Scientist: The target is a SnoaL-like domain-containing protein from Ktedonobacteraceae.

Its sequence is: MSKEQSEQLVKRFFEDVFSKGDRAVANEILASDFAFYGPPDGIRGAEGFLGFSSEIRSALNVQFKIEVIIADDEKVAAYAIMSGVHQRDFHDIPASGVRFALPRIDNFVIYDGQIHEVRTTFDHRVLLAQLGSPEEDADDHLTHVAARSQRA

The starting minibinder is: MEEEEKKEFNENIEDRFKRALELVKALVGDDELTEEKIIEVVRKYRDKFIKLVPEFFKDGDEDDFEFFIEKVLSFHKR

This is the structural model for those sequences.
């Protein structure tokens, strides 16, 4: 598989599937045995990923700027900046209008023109800490996830 | 505009060297992460790693790249 083909699949994954939730693109580029490993783990198939990512997409209006893609045979590693704006309630954190930008590295297994696996180093707990306490918890963001502020 | 760029560019140089190591790890896996393998990957994908930390390669000479490799290795514990 050419470097350009791998790069195109990674771009479409971030832009069309992750940011836009495009089901047709997801079904085209994600293999039937597709698996996504985060945390959280155990996300399978195009439907599983679209479901998992739907709140991230709608609440955060996420965008991705790919900085580097390294491809070696079927393995692809990508470094991207994930950014967005906290425009809706997210994991029970009330919409804050906070703009964020966080790095992520994703490992892809790509063959036969489709993505079969994505594994991310992205820790969404860092994002939640920045949204919940953008100033104080920059270094202490780890354990508040389950105690999300449910404001009725 | 500068506030948005500063937010998007919130990593210092040290963090970017750590990202370089993480990128190698993502590509080859933890089981094969030796000093020799790190050097091999960084050299093989030299042009990509230069783009990862462009401000570190002001003159783009060979000494900058060898120093980059040394910095990446310094974050490989043990």
């Amino acid at each position: 598989m050419s470097k350009e083909q791998s790069e195109q699949l990674v771009k479409r994954f971030f832009e069309d599937v992750f940011s836009k939730g495009d089901r047709a693109v997801a079904n085209e580029i994600l293999a039937s045995d597709f698996a996504f490993y985060g945390p959280p783990d155990g996300i399978r198939g195009a439907e599983g990923f679209l479901g998992f990512s739907s709140e991230i997409r709608s609440a955060l209006n996420v965008q991705f700027k790919i900085e580097v893609i390294i491809a070696d045979d079927e393995k692809v590693a990508a470094y991207a900046i994930m950014s967005g704006v906290h425009q809706r309630d997210f994991h029970d954190i009330p919409a804050s209008g906070v703009r964020f930008a966080l790095p992520r590295i994703d490992n892809f297994v790509i063959y036969d023109g489709q993505i079969h696996e994505v594994r991310t180093t992205f820790d969404h707990r860092v994002l939640l800490a920045q949204l919940g306490s953008p100033e104080e918890d920059a270094d202490d963001h780890l354990t508040h996830v389950a105690a999300r502020s449910q404001r009725a | 505009m500068e506030e948005e760029e500063k937010k998007e560019f919130n990593e210092n140089i040290e963090d970017r060297f750590k990202r370089a190591l993480e990128l190698v790890k993502a590509l080859v896996g933890d089981d094969e992460l030796t000093e020799e393998k790190i050097i091999e990957v960084v050299r093989k994908y030299r042009d990509k790693f230069i783009k990862l930390v462009p401000e570190f390669f002001k003159d783009g000479d060979e000494d900058d790249f060898e120093f980059f490799i040394e910095k990446v290795l310094s974050f490989h514990k043990r």

Colleague: Every structure and effect discussed here is computed rather than measured.

Scientist: If the starting binder acquires R19I, which direction would binding move?

Colleague: Upward, the prediction says. In the binder's first helix, R19 lies against target Y79, P103 and I105. Isoleucine keeps only Y79, and the binder shifts. A compact, uncharged side chain may suit this largely nonpolar stretch of sheet better than arginine. This candidate becomes the working design.

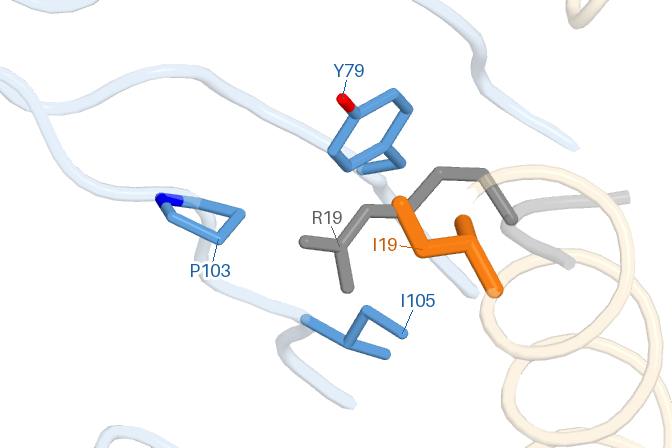
R19I beside target Y79, P103 and I105, with the old side chain gray, the new one orange and target residues blue. In every panel, a dashed line is a polar contact in that particular model; the text counts only contacts that most of the models share.

Scientist: Verdict on E8N, N12E, A26L and Y45N together?

Colleague: Detrimental, as predicted, so none is kept. Binder L26 adds contacts with target I105 and T121. In the second helix, N45 preserves tyrosine's contact with target I70 and its hydrogen bond to the A71 backbone, but loses both packing and a hydrogen bond with D72. Neither new loop residue engages the target steadily. The pose moves, and no single mutation can be blamed.

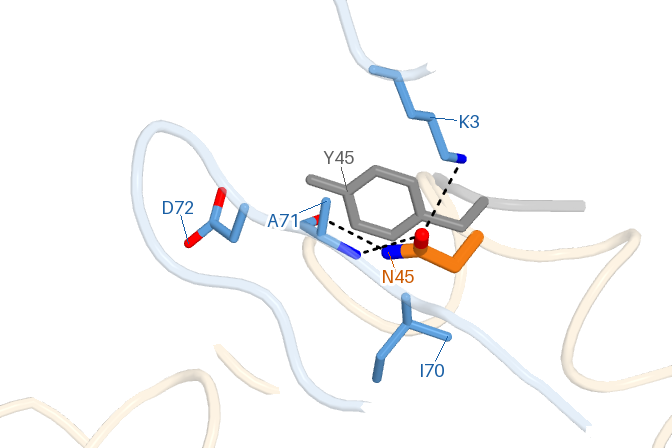
Y45N with target K3, I70, A71 and D72.

Scientist: Which direction does binding move with Y45N alone?

Colleague: Nowhere; predicted binding stays flat. Position 45 again lets go of target D72, while binder L23 gains target V68 and I70, and binder L27 gains A71. Those gains may offset the loss. The working design stays as it is.

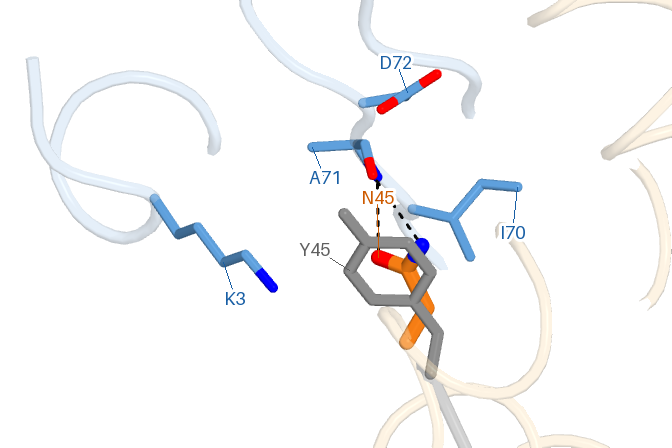
Y45N on its own, near target K3, I70, A71 and D72.

Scientist: Suppose E40R and Y45N were both present. Would this be a poorer binder?

Colleague: No, it is predicted to be a better one. Binder E40 has no lasting target contact, whereas R40 forms a salt bridge with target D72, the residue that N45 releases. Since Y45N alone is neutral, E40R appears to supply the gain in this pairing, plausibly by replacing a negative charge with a positive one near that aspartate. Both mutations carry forward.

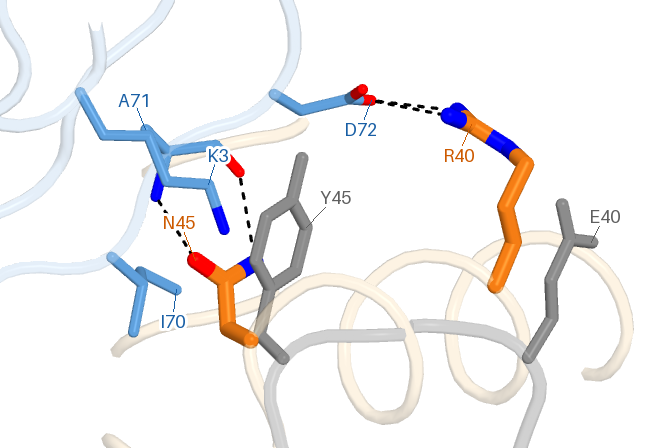
Y45N and E40R with target K3, I70, A71 and D72.

Scientist: How does A26L change affinity for the target?

Colleague: It is expected to lower it. Binder A26 makes a backbone hydrogen bond with target N107, and leucine trades that for packing against I105 and N107. Meanwhile, binder L23 loses target A78 and I105, and binder L52 loses Y79. In this setting, the extra bulk may disturb the fit elsewhere. The candidate is set aside.

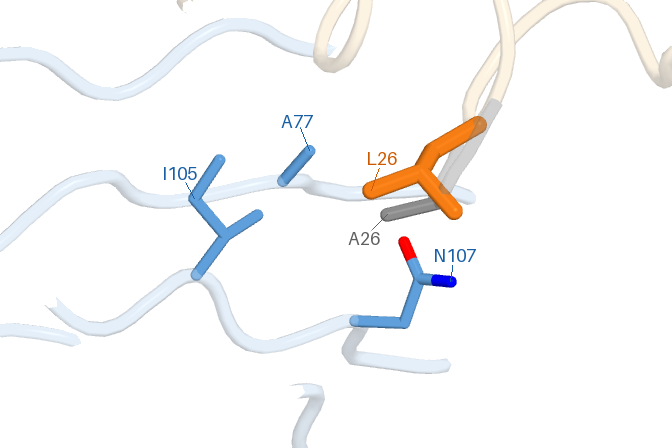
A26L beside target A77, I105 and N107.

Scientist: If the working design acquires A26L, L52Y, E66Q and F67E, which way would binding move?

Colleague: Upward, by the prediction, and all four are kept. Binder Y52 retains leucine's contacts with target V68 and Y79 and extends to target E67. The pose shifts, with binder L26 now against target A77 and N107, and binder F9 reaching target I81 and P103. Binder positions 66 and 67, in the third helix, make no steady contact before or after. The ring at 52 may cover the sheet better, but it cannot be credited alone. A26L, unfavorable by itself, is at least accommodated in this company.

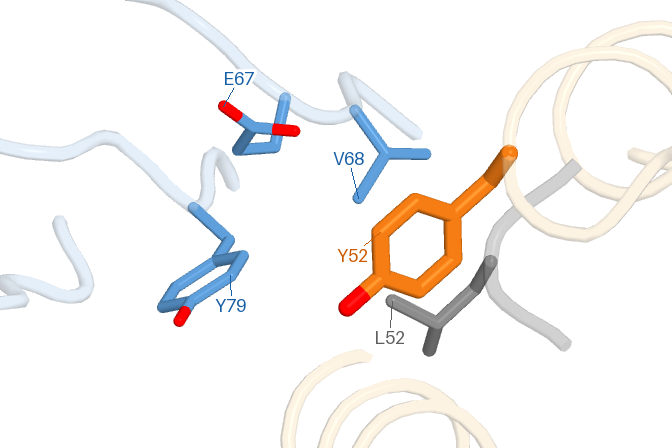
L52Y with target E67, V68 and Y79.

Scientist: Verdict on K48N with Y52F?

Colleague: Neutral in the prediction, so neither is adopted. Binder K48 has a salt bridge to target E7 and rests on I70. Asparagine instead hydrogen bonds to target K3, E7 and the I69 backbone, which may be a fair exchange. Binder F52 touches the same residues as the tyrosine.

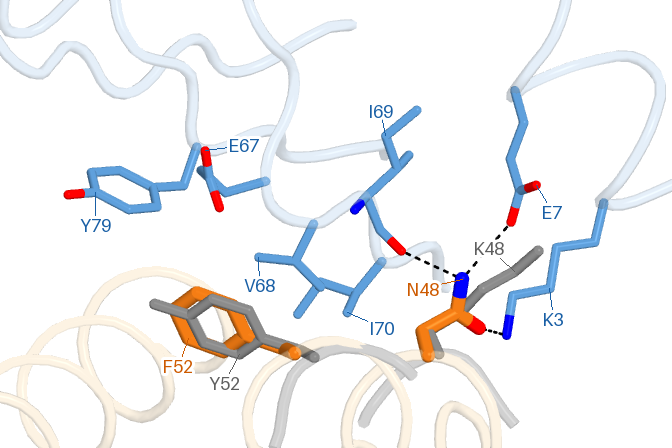
K48N and Y52F among target K3, E7, E67, V68, I69, I70 and Y79.

Scientist: Which direction does binding move with Y52E?

Colleague: Sharply downward, as modelled. Glutamate keeps target V68 but loses E67 and Y79, and binder F9 leaves target I81 and P103 as the pose changes. Removing the ring probably costs packing while putting a negative charge near the target's own E67. Tyrosine stays.

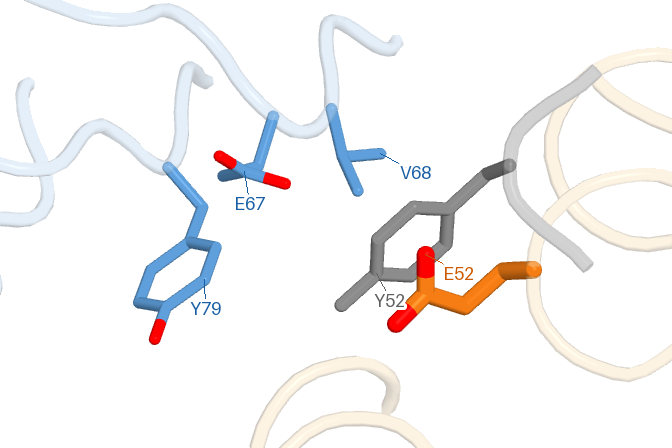
Y52E beside target E67, V68 and Y79.

Scientist: Suppose E8M were present. Would the binder be poorer?

Colleague: No, it is predicted to be about as good as before. Neither side chain at this binder loop position holds on to the target, so methionine's nonpolar surface seems to have little to offer. Binder F9 loses target P103 without evident cost. The mutation is not kept.

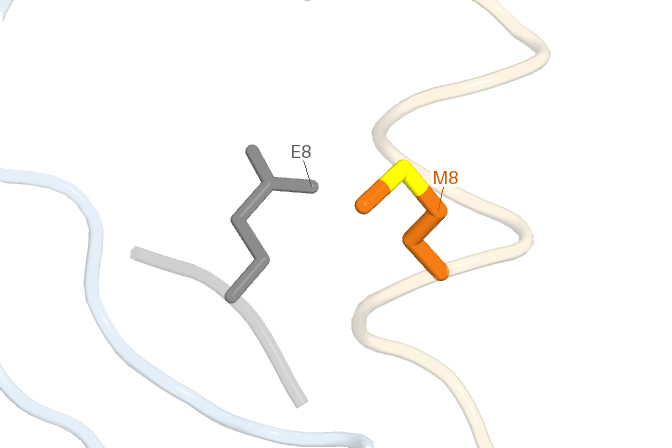
E8M, with the old binder laid onto the new pose and no target residue close enough to draw.

Scientist: How do K7Q, I19Y, L23I and K48L change affinity?

Colleague: They lower predicted affinity greatly, and the binder can no longer be placed reliably, so its new contacts are unknown. In the working design, L23 nestles among target I70, A77, A78, Y79 and I105, binder I19 meets Y79, and binder K48 pairs with E7. Binder K7 only grazes target A101. Reshaping the central packing while removing a salt bridge could be responsible, but the effects cannot be separated. All four are dropped.

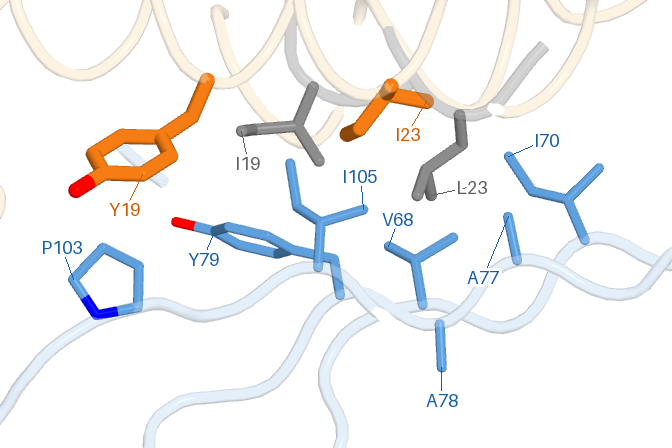
L23I and I19Y with target V68, I70, A77, A78, Y79, P103 and I105.

Scientist: If the working design takes only Y52F, where would binding go?

Colleague: Probably nowhere; the prediction is flat. Phenylalanine maintains the contacts with target E67, V68 and Y79. Taken with the glutamate result, this suggests that the ring matters and the hydroxyl is dispensable. The working design retains Y52.

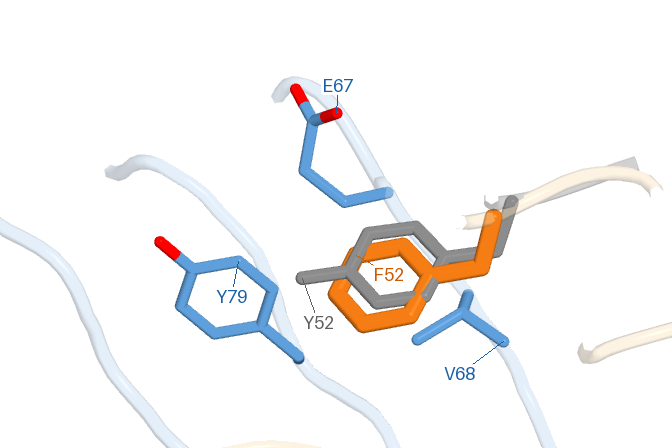
Y52F against target E67, V68 and Y79.

Scientist: Verdict on L27I plus S74E?

Colleague: Neutral, as computed. Like leucine, binder I27 lies against target I70, A71, D72, K75, V76 and A77, and it adds a backbone hydrogen bond with K75. This site seems to accept either aliphatic shape. Binder position 74 stays off the interface. Neither mutation carries forward.

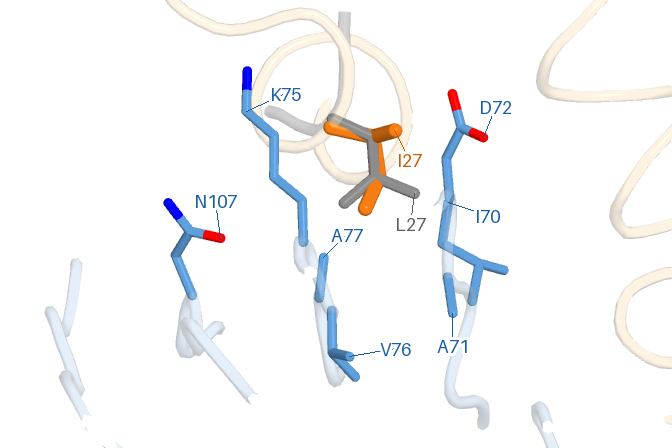
L27I among target I70, A71, D72, K75, V76, A77 and N107.

Scientist: Which direction does binding move with K7M, F9K, N10Y and V24Y?

Colleague: Steeply downward in the prediction, so they are discarded. Binder F9 touches target I81, P103 and S149, and lysine holds none of them. Binder M7 settles on target A101, while binder Y10 finds no steady partner and Y24, like valine, only brushes target I70. The pose shifts, and binder Y52 loses target E67. Losing the ring at 9 may contribute, but its I81 and P103 contacts also vanish in a neutral candidate, so the contacts do not fully explain this drop.

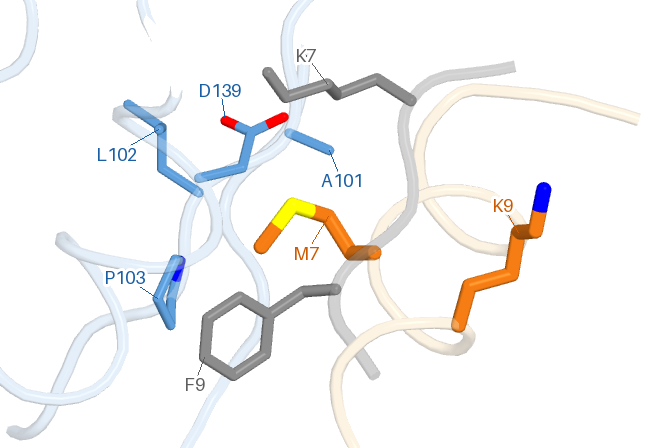
F9K and K7M near target A101, L102, P103 and D139, with the old binder laid onto the new pose.

Scientist: Suppose K7N, F9N, L26F and L27R were present. Would it be a poorer binder?

Colleague: Yes, a poorer one is predicted. Binder R27 leaves the target patch spanning I70 to A77 and only skims N107, R119 and T121. The binder shifts so that its F26 occupies the vacated patch, which suggests that this surface prefers a nonpolar side chain. In the binder's loop, N9 keeps only target I81, and N7 has no steady partner. The working design is unchanged.

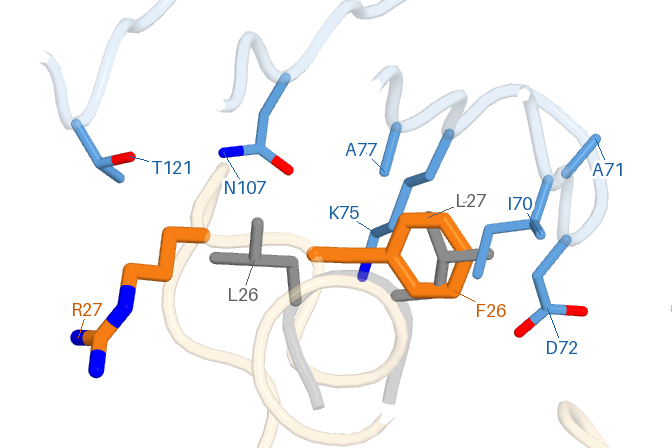
L26F and L27R with target I70, A71, D72, K75, A77, N107 and T121.

Scientist: How do M1W, F9L, L27W and R40H change affinity?

Colleague: They are expected to lower it severely, and no trustworthy pose emerges. In the working design, M1 has no steady target contact, and by now neither does R40, despite its earlier salt bridge. Binder F9 and L27 both engage the target. Tryptophan may be too large for the site that L27 fills, though that is a guess with four simultaneous mutations. None is kept.

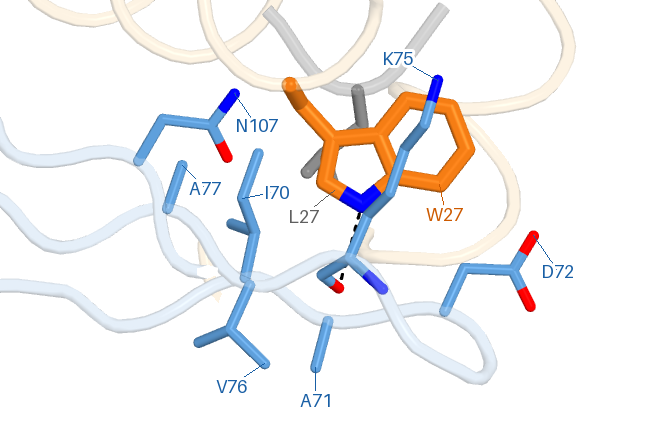
L27W with target I70, A71, D72, K75, V76, A77 and N107.

Scientist: If the working design acquires E11M, E22Q, L23F and K44E, which direction would binding move?

Colleague: Far downward, by the prediction, with the placement too uncertain to read new contacts. Methionine cannot reproduce binder E11's hydrogen bond to target Y79, and phenylalanine may crowd the site of binder L23. K44E reverses a charge that pairs with target D72 and D73, inviting repulsion. Binder E22 has only a glancing contact with target I105 to lose. Any of these could contribute, and the set is rejected.

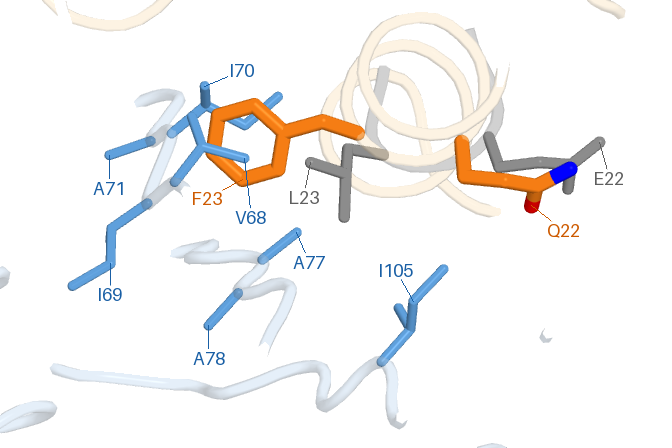
L23F and E22Q near target V68, I70, A77, A78 and I105, with the variant laid onto the earlier design's pose.

Scientist: Verdict on E2S?

Colleague: Neutral, as modelled, and it is not adopted. This position near the binder's N-terminus has no lasting target contact with either side chain. Binder F9 again slips off target I81 and P103, a further hint that those contacts are loosely held.

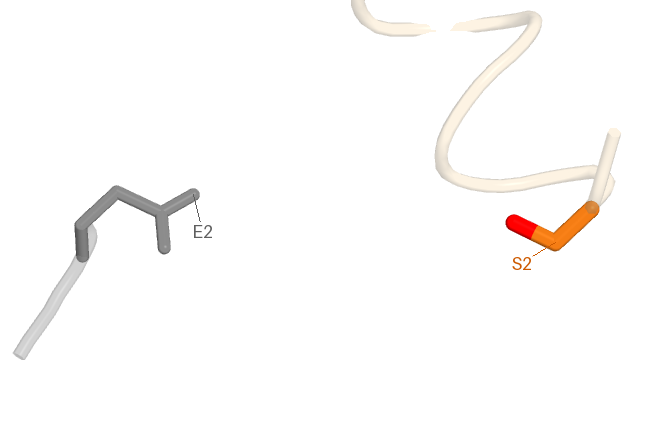
E2S, with the old binder laid onto the new pose and no target residue near enough to show.

Scientist: Which direction does binding move with V41I and K48N?

Colleague: Nowhere; predicted binding holds level. Binder I41 rests on target D72, which valine only grazes. Binder N48 again swaps the E7 salt bridge and I70 packing for hydrogen bonds to target K3, E7 and the I69 backbone. Either polar arrangement seems acceptable, and neither mutation is kept.

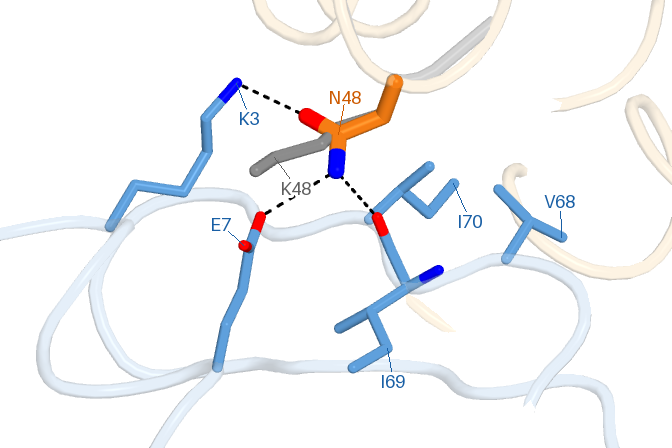
K48N with target K3, E7, V68, I69 and I70.

Scientist: Which design comes out best overall?

Colleague: The sixth candidate, carrying R19I, A26L, E40R, Y45N, L52Y, E66Q and F67E. It is predicted to bind far better than the start, and its interface is modelled with confidence.

Its sequence is: MEEEEKKEFNENIEDRFKIALELVKLLVGDDELTEEKIIRVVRKNRDKFIKYVPEFFKDGDEDDFQEFIEKVLSFHKR

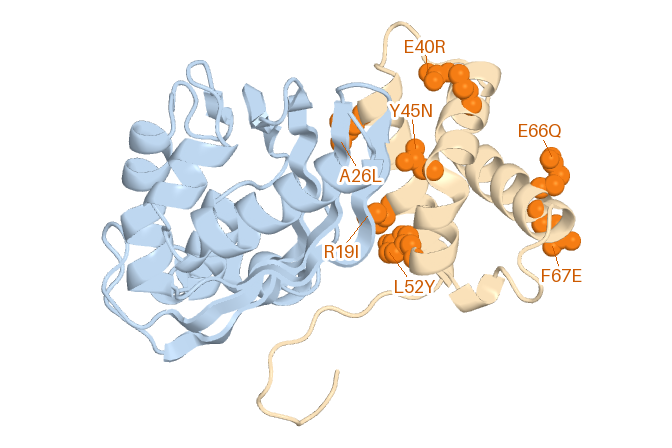
The whole final complex, with the target pale blue, the binder pale orange and side chains that differ from the start as orange spheres.

Scientist: What does this target want from a binder?

Colleague: The predictions favor nonpolar coverage of the target's sheet around V68, I70, A77 and Y79. The binder's first helix supplies isoleucine rather than arginine at 19, leucine at 23, and leucine or isoleucine at 27, while the value of leucine at 26 depends on the accompanying mutations. Its second helix adds F49 against target I70 and an aromatic ring at 52, either tyrosine or phenylalanine.

Around that core, they favor complementary polar groups. Positive charge suits the region facing target D72 and D73, where binder K44 makes the final salt bridges. Binder N45 bonds to the target's A71 backbone, binder D47 pairs with target K3, and binder E11 bonds to target Y79. Lysine or asparagine at binder position 48 can serve target E7.

The clearest thing to avoid is glutamate at binder position 52. Large rings at 19, 23 or 27, arginine at 27, lysine at 9 and glutamate at 44 are also suspect, though each appears only alongside other mutations. The isolated changes at binder positions 2 and 8, which have no steady hold on the target, bring no predicted gain.